Designing a minibinder against the ribosomal silencing factor RsfS

The target is the ribosomal silencing factor RsfS from Peptostreptococcaceae.

Target sequence: MQTREKLKAIYKVLDEKLAKDIKVLNIEKISSVADYFVIASGSSLRQVTALEDAVNDELAKYGENPRSVEGKVSATWILMDYGDIVVNIFEPDVRQTYNLERLWVDAKVEDMETVQA

Starting binder sequence: MSESKLRAFRRLYELAKLYDSPEIRPEDRRAIQFNIRALIDYVIRRLEKSEDPRDRKAYERIVELERELDSGDNKKEVIKKLIEFLEAVFEAEQ

In silico complex, binder last:
């Protein structure tokens, strides 16, 4: 699956499952660890878990599985490493505490609304 | 050292200090380490083309720490070495 197609699928699933404040950061030119960071919030620990499950299930349809998943047990910050895309799903207070967006302020913010099929 | 490079070092330092903090939630350690690793690469990219001798020395040290972090079981000790290095960089810039 192409990176941009993966990104679209992740964004669509998060949006359909009512994730809050979905941000897509292009870090391709500023770090070799990944091409994109996706950051989203769930309104509860159950929603954070449901969002992780939904992303996992959607990408699994295409044979895409994460290299690792961190934080799933507590579900306050789940990190899913797909290699080219890293998905971060937060409970809102934890998102504010770590403020990942500030760490990566030099990254380009992708406009997912302009992406057409 | 340019302001852009100094900001990158400060962001890396802030996250490394958080990792080493006794107030860190243990369940967040791996996710924080992932972001430290990504910021190390960001810093490396800002240093690798510089001809400034101080930048060359910093580059060599950061690359060494990156290798230790990637291969070692003692990640907490490597993060402490990173903090000490960054503090020395900030001290030299005062």
């Amino acid at each position: 699956m192409q990176t941009r197609e993966k990104l679209k699928a992740i964004y669509k699933v998060l949006d359909e499952k009512l994730a809050k404040d979905i941000k897509v950061l292009n870090i391709e030119k500023i770090s070799s660890v990944a091409d994109y960071f996706v950051i989203a919030s769930g309104s509860s620990l159950r929603q954070v878990t449901a969002l992780e499950d939904a992303v996992n299930d959607e990408l699994a349809k295409y044979g895409e599985n994460p290299r690792s998943v961190e934080g799933k047990v507590s579900a306050t910050w789940i990190l899913m490493d797909y290699g080219d895309i890293v998905v971060n799903i937060f409970e809102p207070d934890v998102r504010q505490t770590y403020n990942l967006e500030r760490l990566w302020v030099d990254a380009k913010v992708e406009d997912m609304e302009t992406v057409q099929a | 050292m340019s302001e852009s490079k100094l900001r990158a070092f400060r962001r890396l330092y802030e996250l490394a200090k958080l990792y080493d903090s006794p107030e860190i939630r243990p369940e967040d350690r791996r996710a924080i380490q992932f972001n430290i690793r990504a910021l190390i690469d960001y810093v490396i990219r800002r240093l690798e083309k510089s001809e400034d001798p101080r930048d060359r020395k910093a580059y060599e040290r950061i690359v060494e720490l990156e290798r230790e972090l990637d291969s070692g079981d003692n990640k907490k000790e490597v993060i402490k070495k990173l903090i000490e290095f960054l503090e020395a960089v900030f001290e030299a810039e005062q």

All structures and binding outcomes here are computed predictions, and none comes from an assay.

Round 1 makes three swaps in the binder's second helix, D28V, A38V and R45L, and the mutant looks like a large step backward in predicted binding. Val28 stays against the target's Trp77 and Tyr98 but cannot hydrogen bond to Tyr98 as Asp28 does. Val38 reaches target Phe37, yet the backbone hydrogen bond from Ala38 to target Ser31 is gone. Leu45 gives up the arginine's hold on target Glu28, Ser31 and Ser32. Lost polar contacts or crowding at position 38 could be responsible. The starting design remains the current lead.

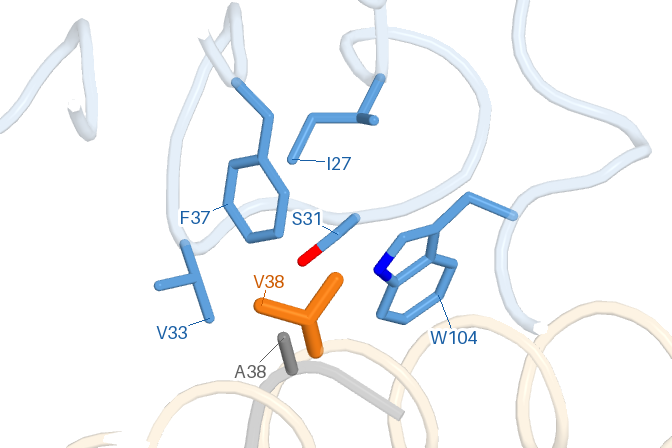
A38V beside target Ser31, Val33, Phe37 and Trp104, with the old side chain in gray, the new one in orange and target residues in blue. Each close-up shows one of several predicted models, with close polar atoms joined by dashes; only those that persist from model to model count as bonds in the text.

In round 2, the binder edited by N35H is predicted to bind more strongly. Asn35, in the second helix, only rests against target Leu100. Histidine keeps that contact, reaches the target's Phe37 and Trp77, and hydrogen bonds to its Asn88 and Trp104. A flat ring with polar nitrogens probably suits this site because it can lie against aromatic neighbors while satisfying polar groups among them. N35H is carried forward.

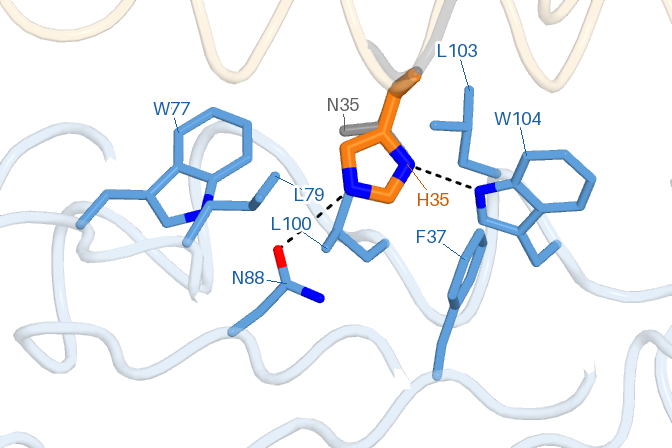
N35H among target Phe37, Trp77, Asn88, Leu100 and Trp104.

Round 3 tries L15K in the first helix, and the model has it binding more loosely than the current lead. Leu15 only grazes target Leu103, whereas lysine lies against it and hydrogen bonds to the backbone of target Tyr98. These added contacts do not explain the decline. One possibility is the cost of taking a charged group out of water and placing it beside a hydrophobic patch. The swap is dropped.

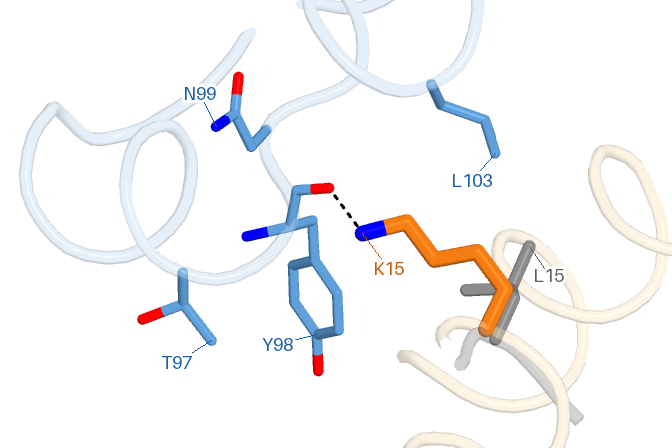
L15K near target Tyr98 and Leu103.

Round 4 combines R25L, H35Y and R45K, and predicted affinity decreases. Leu25, in a binder loop, loses the arginine's hydrogen bond to target Thr76, and Lys45 only brushes the target's Ser31 and Ser32. Tyr35 touches more of the target than histidine and still bonds to its Asn88, but no longer to its Trp104. The extra surface may not repay the lost hydrogen bonds, though no single swap can be blamed. None is kept.

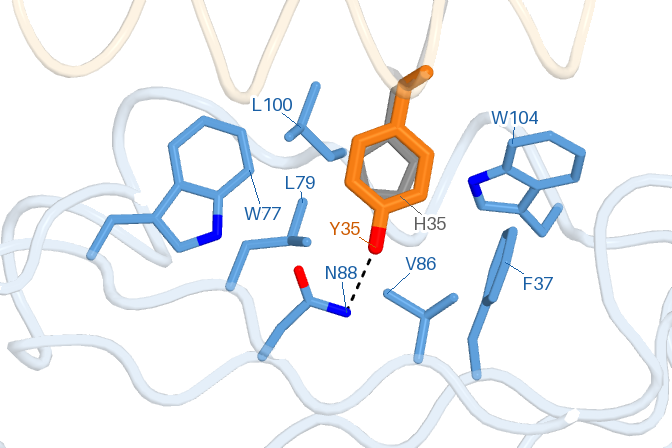
H35Y among target Phe37, Trp77, Leu79, Asn88 and Trp104.

Round 5 brings E27D, which looks like an improvement in the prediction. Near the start of the second helix, Glu27 merely leans on target Ser74, while Asp27 also hydrogen bonds to it. Aspartate carries the same charge on a shorter, less flexible arm, which probably positions it better for this target loop. E27D joins N35H in the current lead.

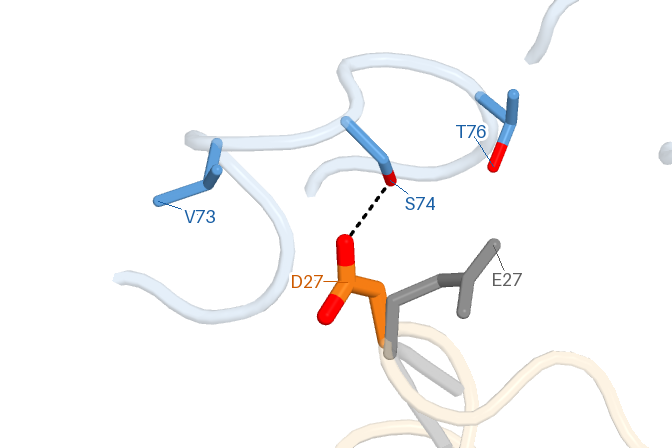
E27D beside target Val73, Ser74 and Thr76.

With D41N, in round 6, the binder is expected to bind about as strongly as before. Asn41, in the second helix, reproduces the aspartate's hydrogen bonds to target Ser31 and Ser32, including the one to the Ser32 backbone. The serines appear to need a polar partner of this shape, charged or not. Asp41 stays.

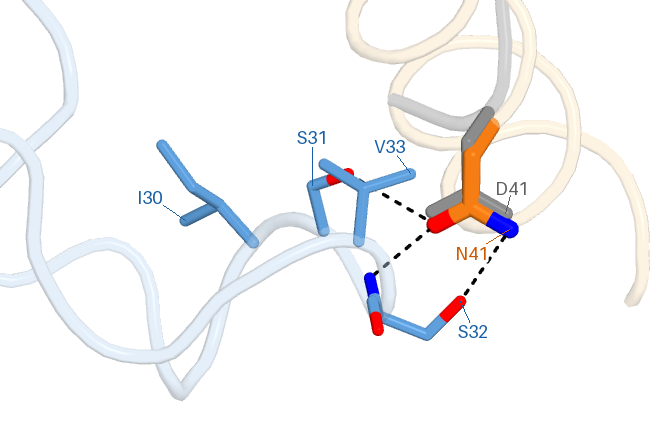
D41N facing target Ser31, Ser32 and Val33.

Round 7 applies L15A, Y42A and R45K, and the result is predicted to bind more tightly. Ala15 still touches target Leu103. Ala42 gives up the tyrosine's contact with target Ile30 and its hydrogen bond to target Asp106, which now forms a salt bridge with binder Arg7 instead of Arg11. Lys45 lies along target Ser31 and Ser32, where arginine meets only Ser31. Trimming bulky side chains may let the helices settle more comfortably, but the credit belongs to the set. All three enter the current lead.

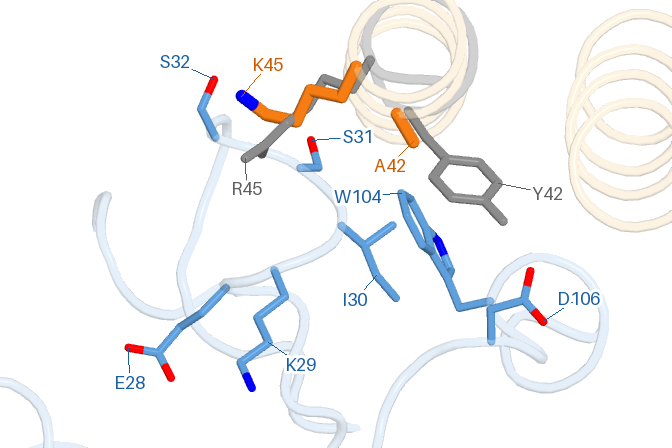
R45K and Y42A near target Ile30, Ser31, Ser32, Trp104 and Asp106.

Round 8 introduces L18H, I24V and D73F, and computed affinity roughly matches the current lead. In the first helix, His18 keeps the leucine's contact with target Tyr98 and adds target Thr97. In the binder's loops, position 24 only skims Tyr98 with either side chain, and position 73 has no lasting contact with the target. Little changes at the interface, and the swaps are set aside.

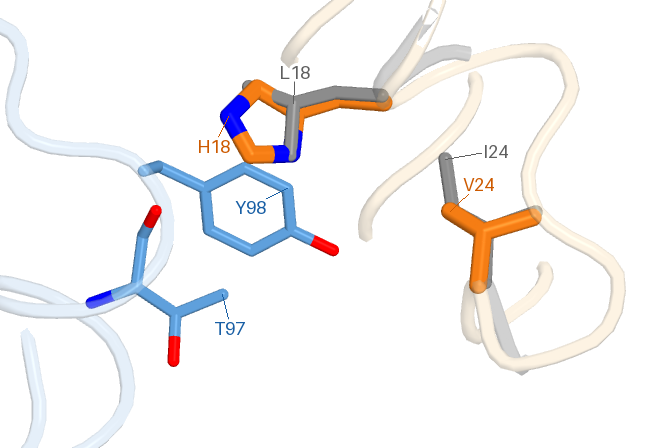
L18H and I24V near target Thr97 and Tyr98.

Round 9 pairs L18H and I24V with R46M, and the mutant looks like a wash in predicted binding. His18 and Val24 behave as before. Met46, in the second helix, loses the arginine's salt bridge to target Asp106. That bridge seems dispensable, perhaps because binder Arg7 still pairs with the same aspartate. The current lead stands.

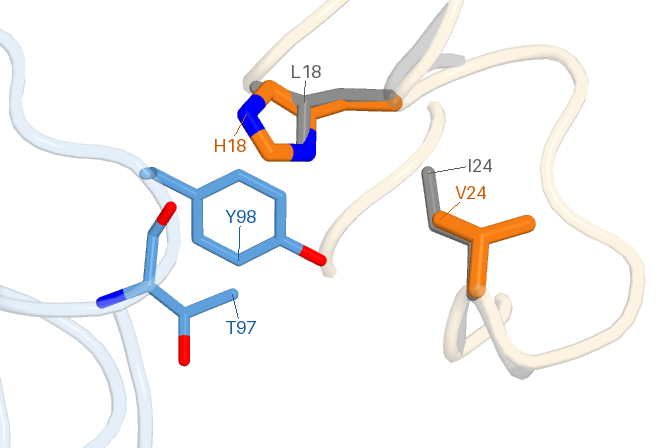
L18H and I24V beside target Thr97 and Tyr98.

Edited by I79V in round 10, the binder should bind just as strongly, according to the model. Position 79 lies in the fourth helix, and neither residue engages the target, so removing a methyl group there has no direct effect on the interface. Ile79 is retained.

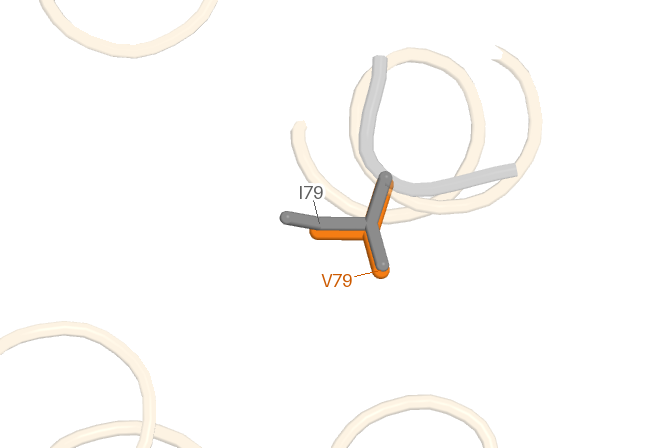
I79V, with no target residue close enough to be drawn.

Round 11 returns to D41N, now on the lead from round 7, and predicted binding is again about level. Asparagine preserves the hydrogen bonds to target Ser31 and Ser32 and adds a touch on target Val33, while binder Lys45 slips off Ser32. The charge at position 41 again seems optional, and the swap is not adopted.

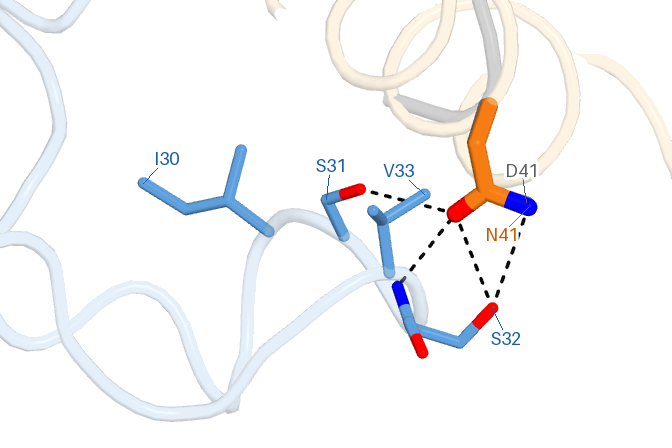
D41N alongside target Ser31, Ser32 and Val33.

Round 12 tests D28V alone, and predicted affinity matches the current lead. Valine loses the hydrogen bond to target Tyr98 but still lies against that ring and target Trp77, so nonpolar contact may be enough here. This shifts suspicion for round 1 toward A38V or R45L, although the binder has changed since then. Asp28 stays.

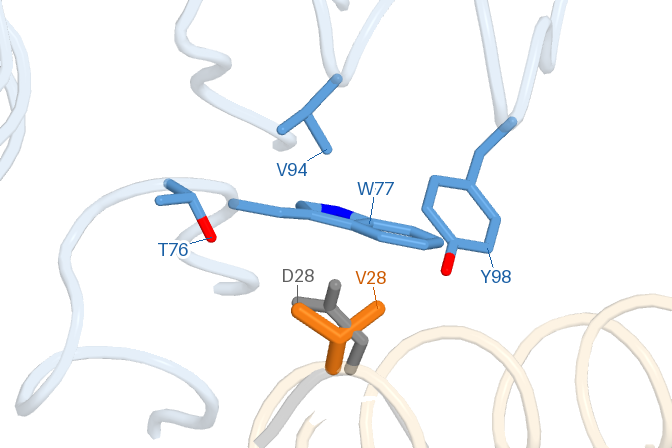
D28V against target Trp77 and Tyr98.

Round 13 makes D27E, R37F and K45R, which together look like a step backward in the prediction. Glu27 loses the aspartate's hydrogen bonds to target Ser74 and its contact with target Gly71. Arg45 keeps target Ser31 but not Ser32, and binder position 37 only grazes target Val33 with either residue. Undoing E27D is a plausible cause, given round 5, but the other swaps may contribute. All are discarded.

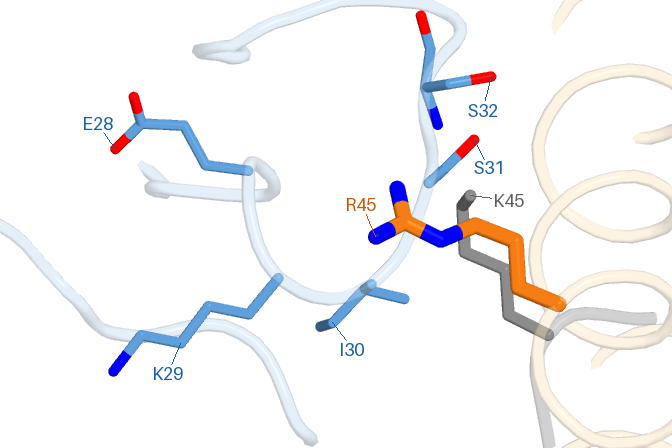
K45R near target Glu28, Ser31 and Ser32.

In round 14, the binder carrying only L18H is expected to bind about as strongly as the current lead. Histidine touches target Thr97 and Tyr98 and this time hydrogen bonds to the Thr97 backbone. Such a bond may gain little if it merely replaces one to water. Leu18 is kept.

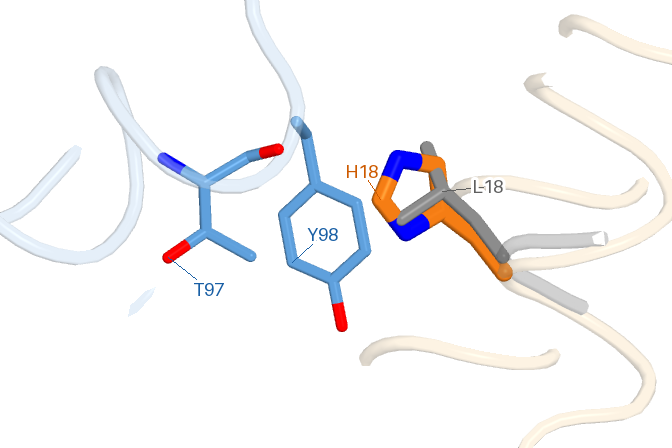
L18H next to target Thr97 and Tyr98.

Round 15 combines L18H, E23K and D41N, and the modelled binding is much like that of the current lead. His18 again meets target Thr97 and Tyr98, and Asn41 still bonds to target Ser31 and the Ser32 backbone. E23K reverses a charge in a binder loop that makes no lasting target contact at this position. Swaps that are neutral separately stay neutral together here, and none is carried forward.

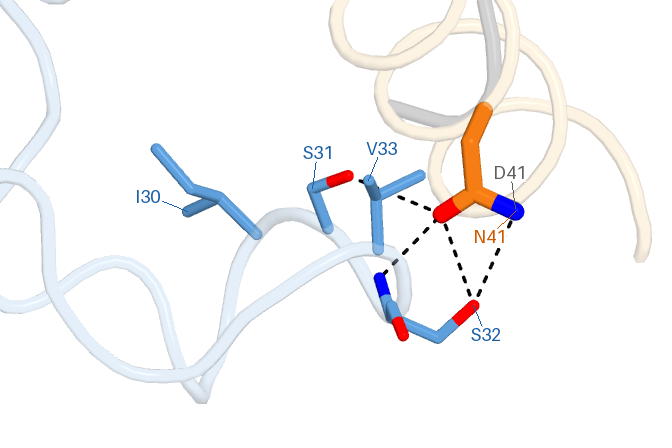
D41N near target Ser31, Ser32 and Val33.

Round 16 joins E23K with A31V and D41H, and predicted affinity drops sharply. Lys23 remains out of contact. Val31, in the second helix, adds bulk where alanine lies against target Trp77 and Leu79, and it reaches target Glu70. His41 still bonds to target Ser32 but loses the bonds to Ser31 and the Ser32 backbone. Crowding at position 31, the broken serine network or both could account for the fall. The current lead holds.

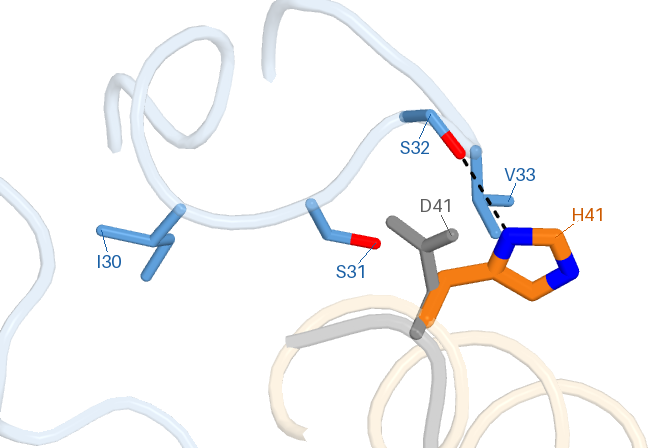
D41H beside target Ser31, Ser32 and Val33.

Round 17 tries R7S in the first helix, and it looks like a wash in the model. Serine is too short to keep the arginine's close contact with target Val105 and cannot form its salt bridge to target Asp106. Binder Arg46 still pairs with Asp106, so, as in round 9, one partner may cover for the other. Arg7 stays.

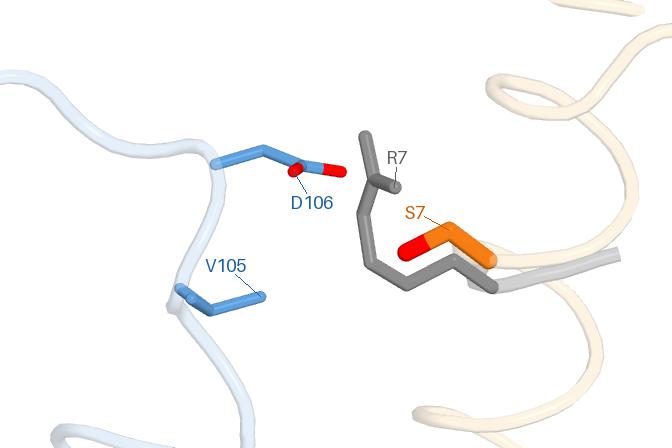
R7S near target Val105 and Asp106.

With R30H, H35L and A42M in round 18, the binder is predicted to bind far less strongly. His30, in the second helix, touches target Glu70 without the arginine's salt bridge. Leu35 cannot hydrogen bond to target Asn88 or Trp104, and it loses contact with the target's Phe37 and Trp77. Met42 restores bulk against target Ile30 and Trp104. Losing His35 is a likely contributor, given round 2, but it is not isolated here. None of the swaps is kept.

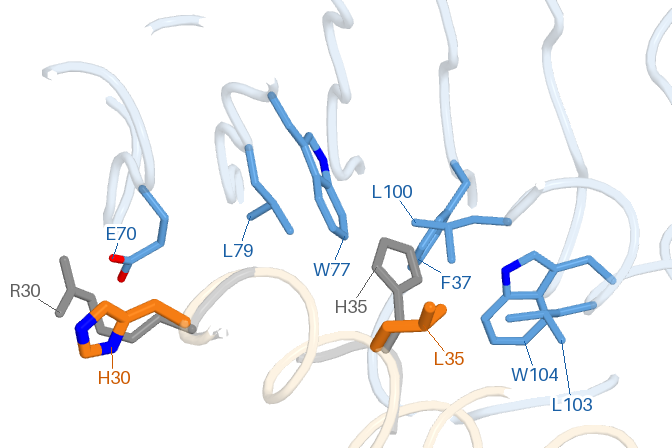
H35L and R30H near target Phe37, Glu70, Trp77, Leu100 and Trp104.

Round 19 tests A31L, which is predicted to bind more loosely. Leucine keeps the alanine's contacts with target Trp77 and Leu79 and extends to the target's Glu70 and Ile78, but binder Asp27 loses its bond to the backbone of target Ser74. The larger side chain probably props the helix away from the target's strands, which would also fit the result with valine in round 16. Ala31 stays.

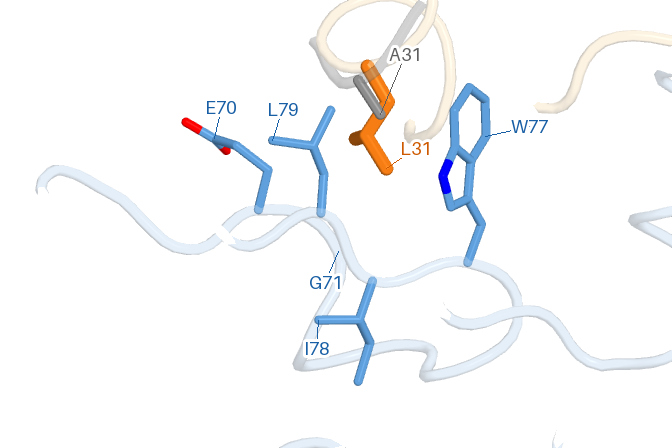
A31L against target Glu70, Trp77, Ile78 and Leu79.

The best design overall is the lead from round 7, carrying L15A, E27D, N35H, Y42A and R45K, and it is predicted to bind far better than the starting binder.

Final binder sequence: MSESKLRAFRRLYEAAKLYDSPEIRPDDRRAIQFHIRALIDAVIKRLEKSEDPRDRKAYERIVELERELDSGDNKKEVIKKLIEFLEAVFEAEQ

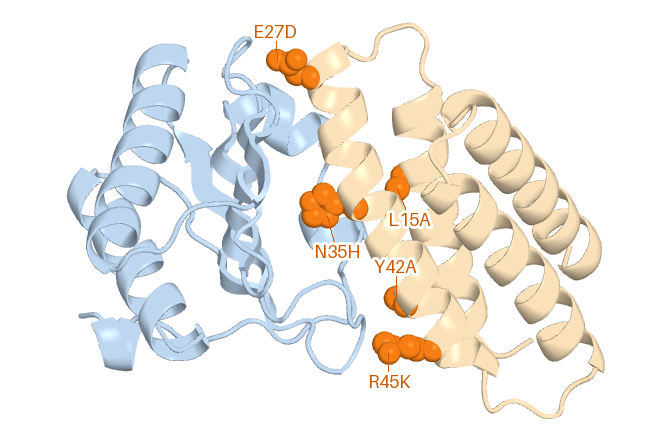
The final complex, with the target in pale blue, the binder in pale orange and the side chains that differ from the start as orange spheres.

For this target, the predictions favor an interface carried by the binder's second helix. The clearest preferences are histidine at position 35, offering both a ring and hydrogen bonds to target Asn88 and Trp104, and a short aspartate at 27 for target Ser74. Position 31 favors alanine against target Trp77 and Leu79, and position 41 takes aspartate or asparagine for target Ser31 and Ser32. Binder Phe34 and Leu39 supply hydrophobic contact, though neither is varied. Arg25, Arg30 and Ala38 on the binder seem worth keeping, and Ala15, Ala42 and Lys45 are favored as a set, but that evidence comes from combined swaps.

The predictions argue against extra bulk at binder position 31 and lysine at 15 and, less certainly, against enlarging 38 or giving up hydrogen bonds at 35 and 41. Binder positions 7, 18, 23, 24, 28, 46, 73 and 79 tolerate the swaps tried, with no predicted gain. Close fit and well-placed polar groups appear to matter more here than added contact.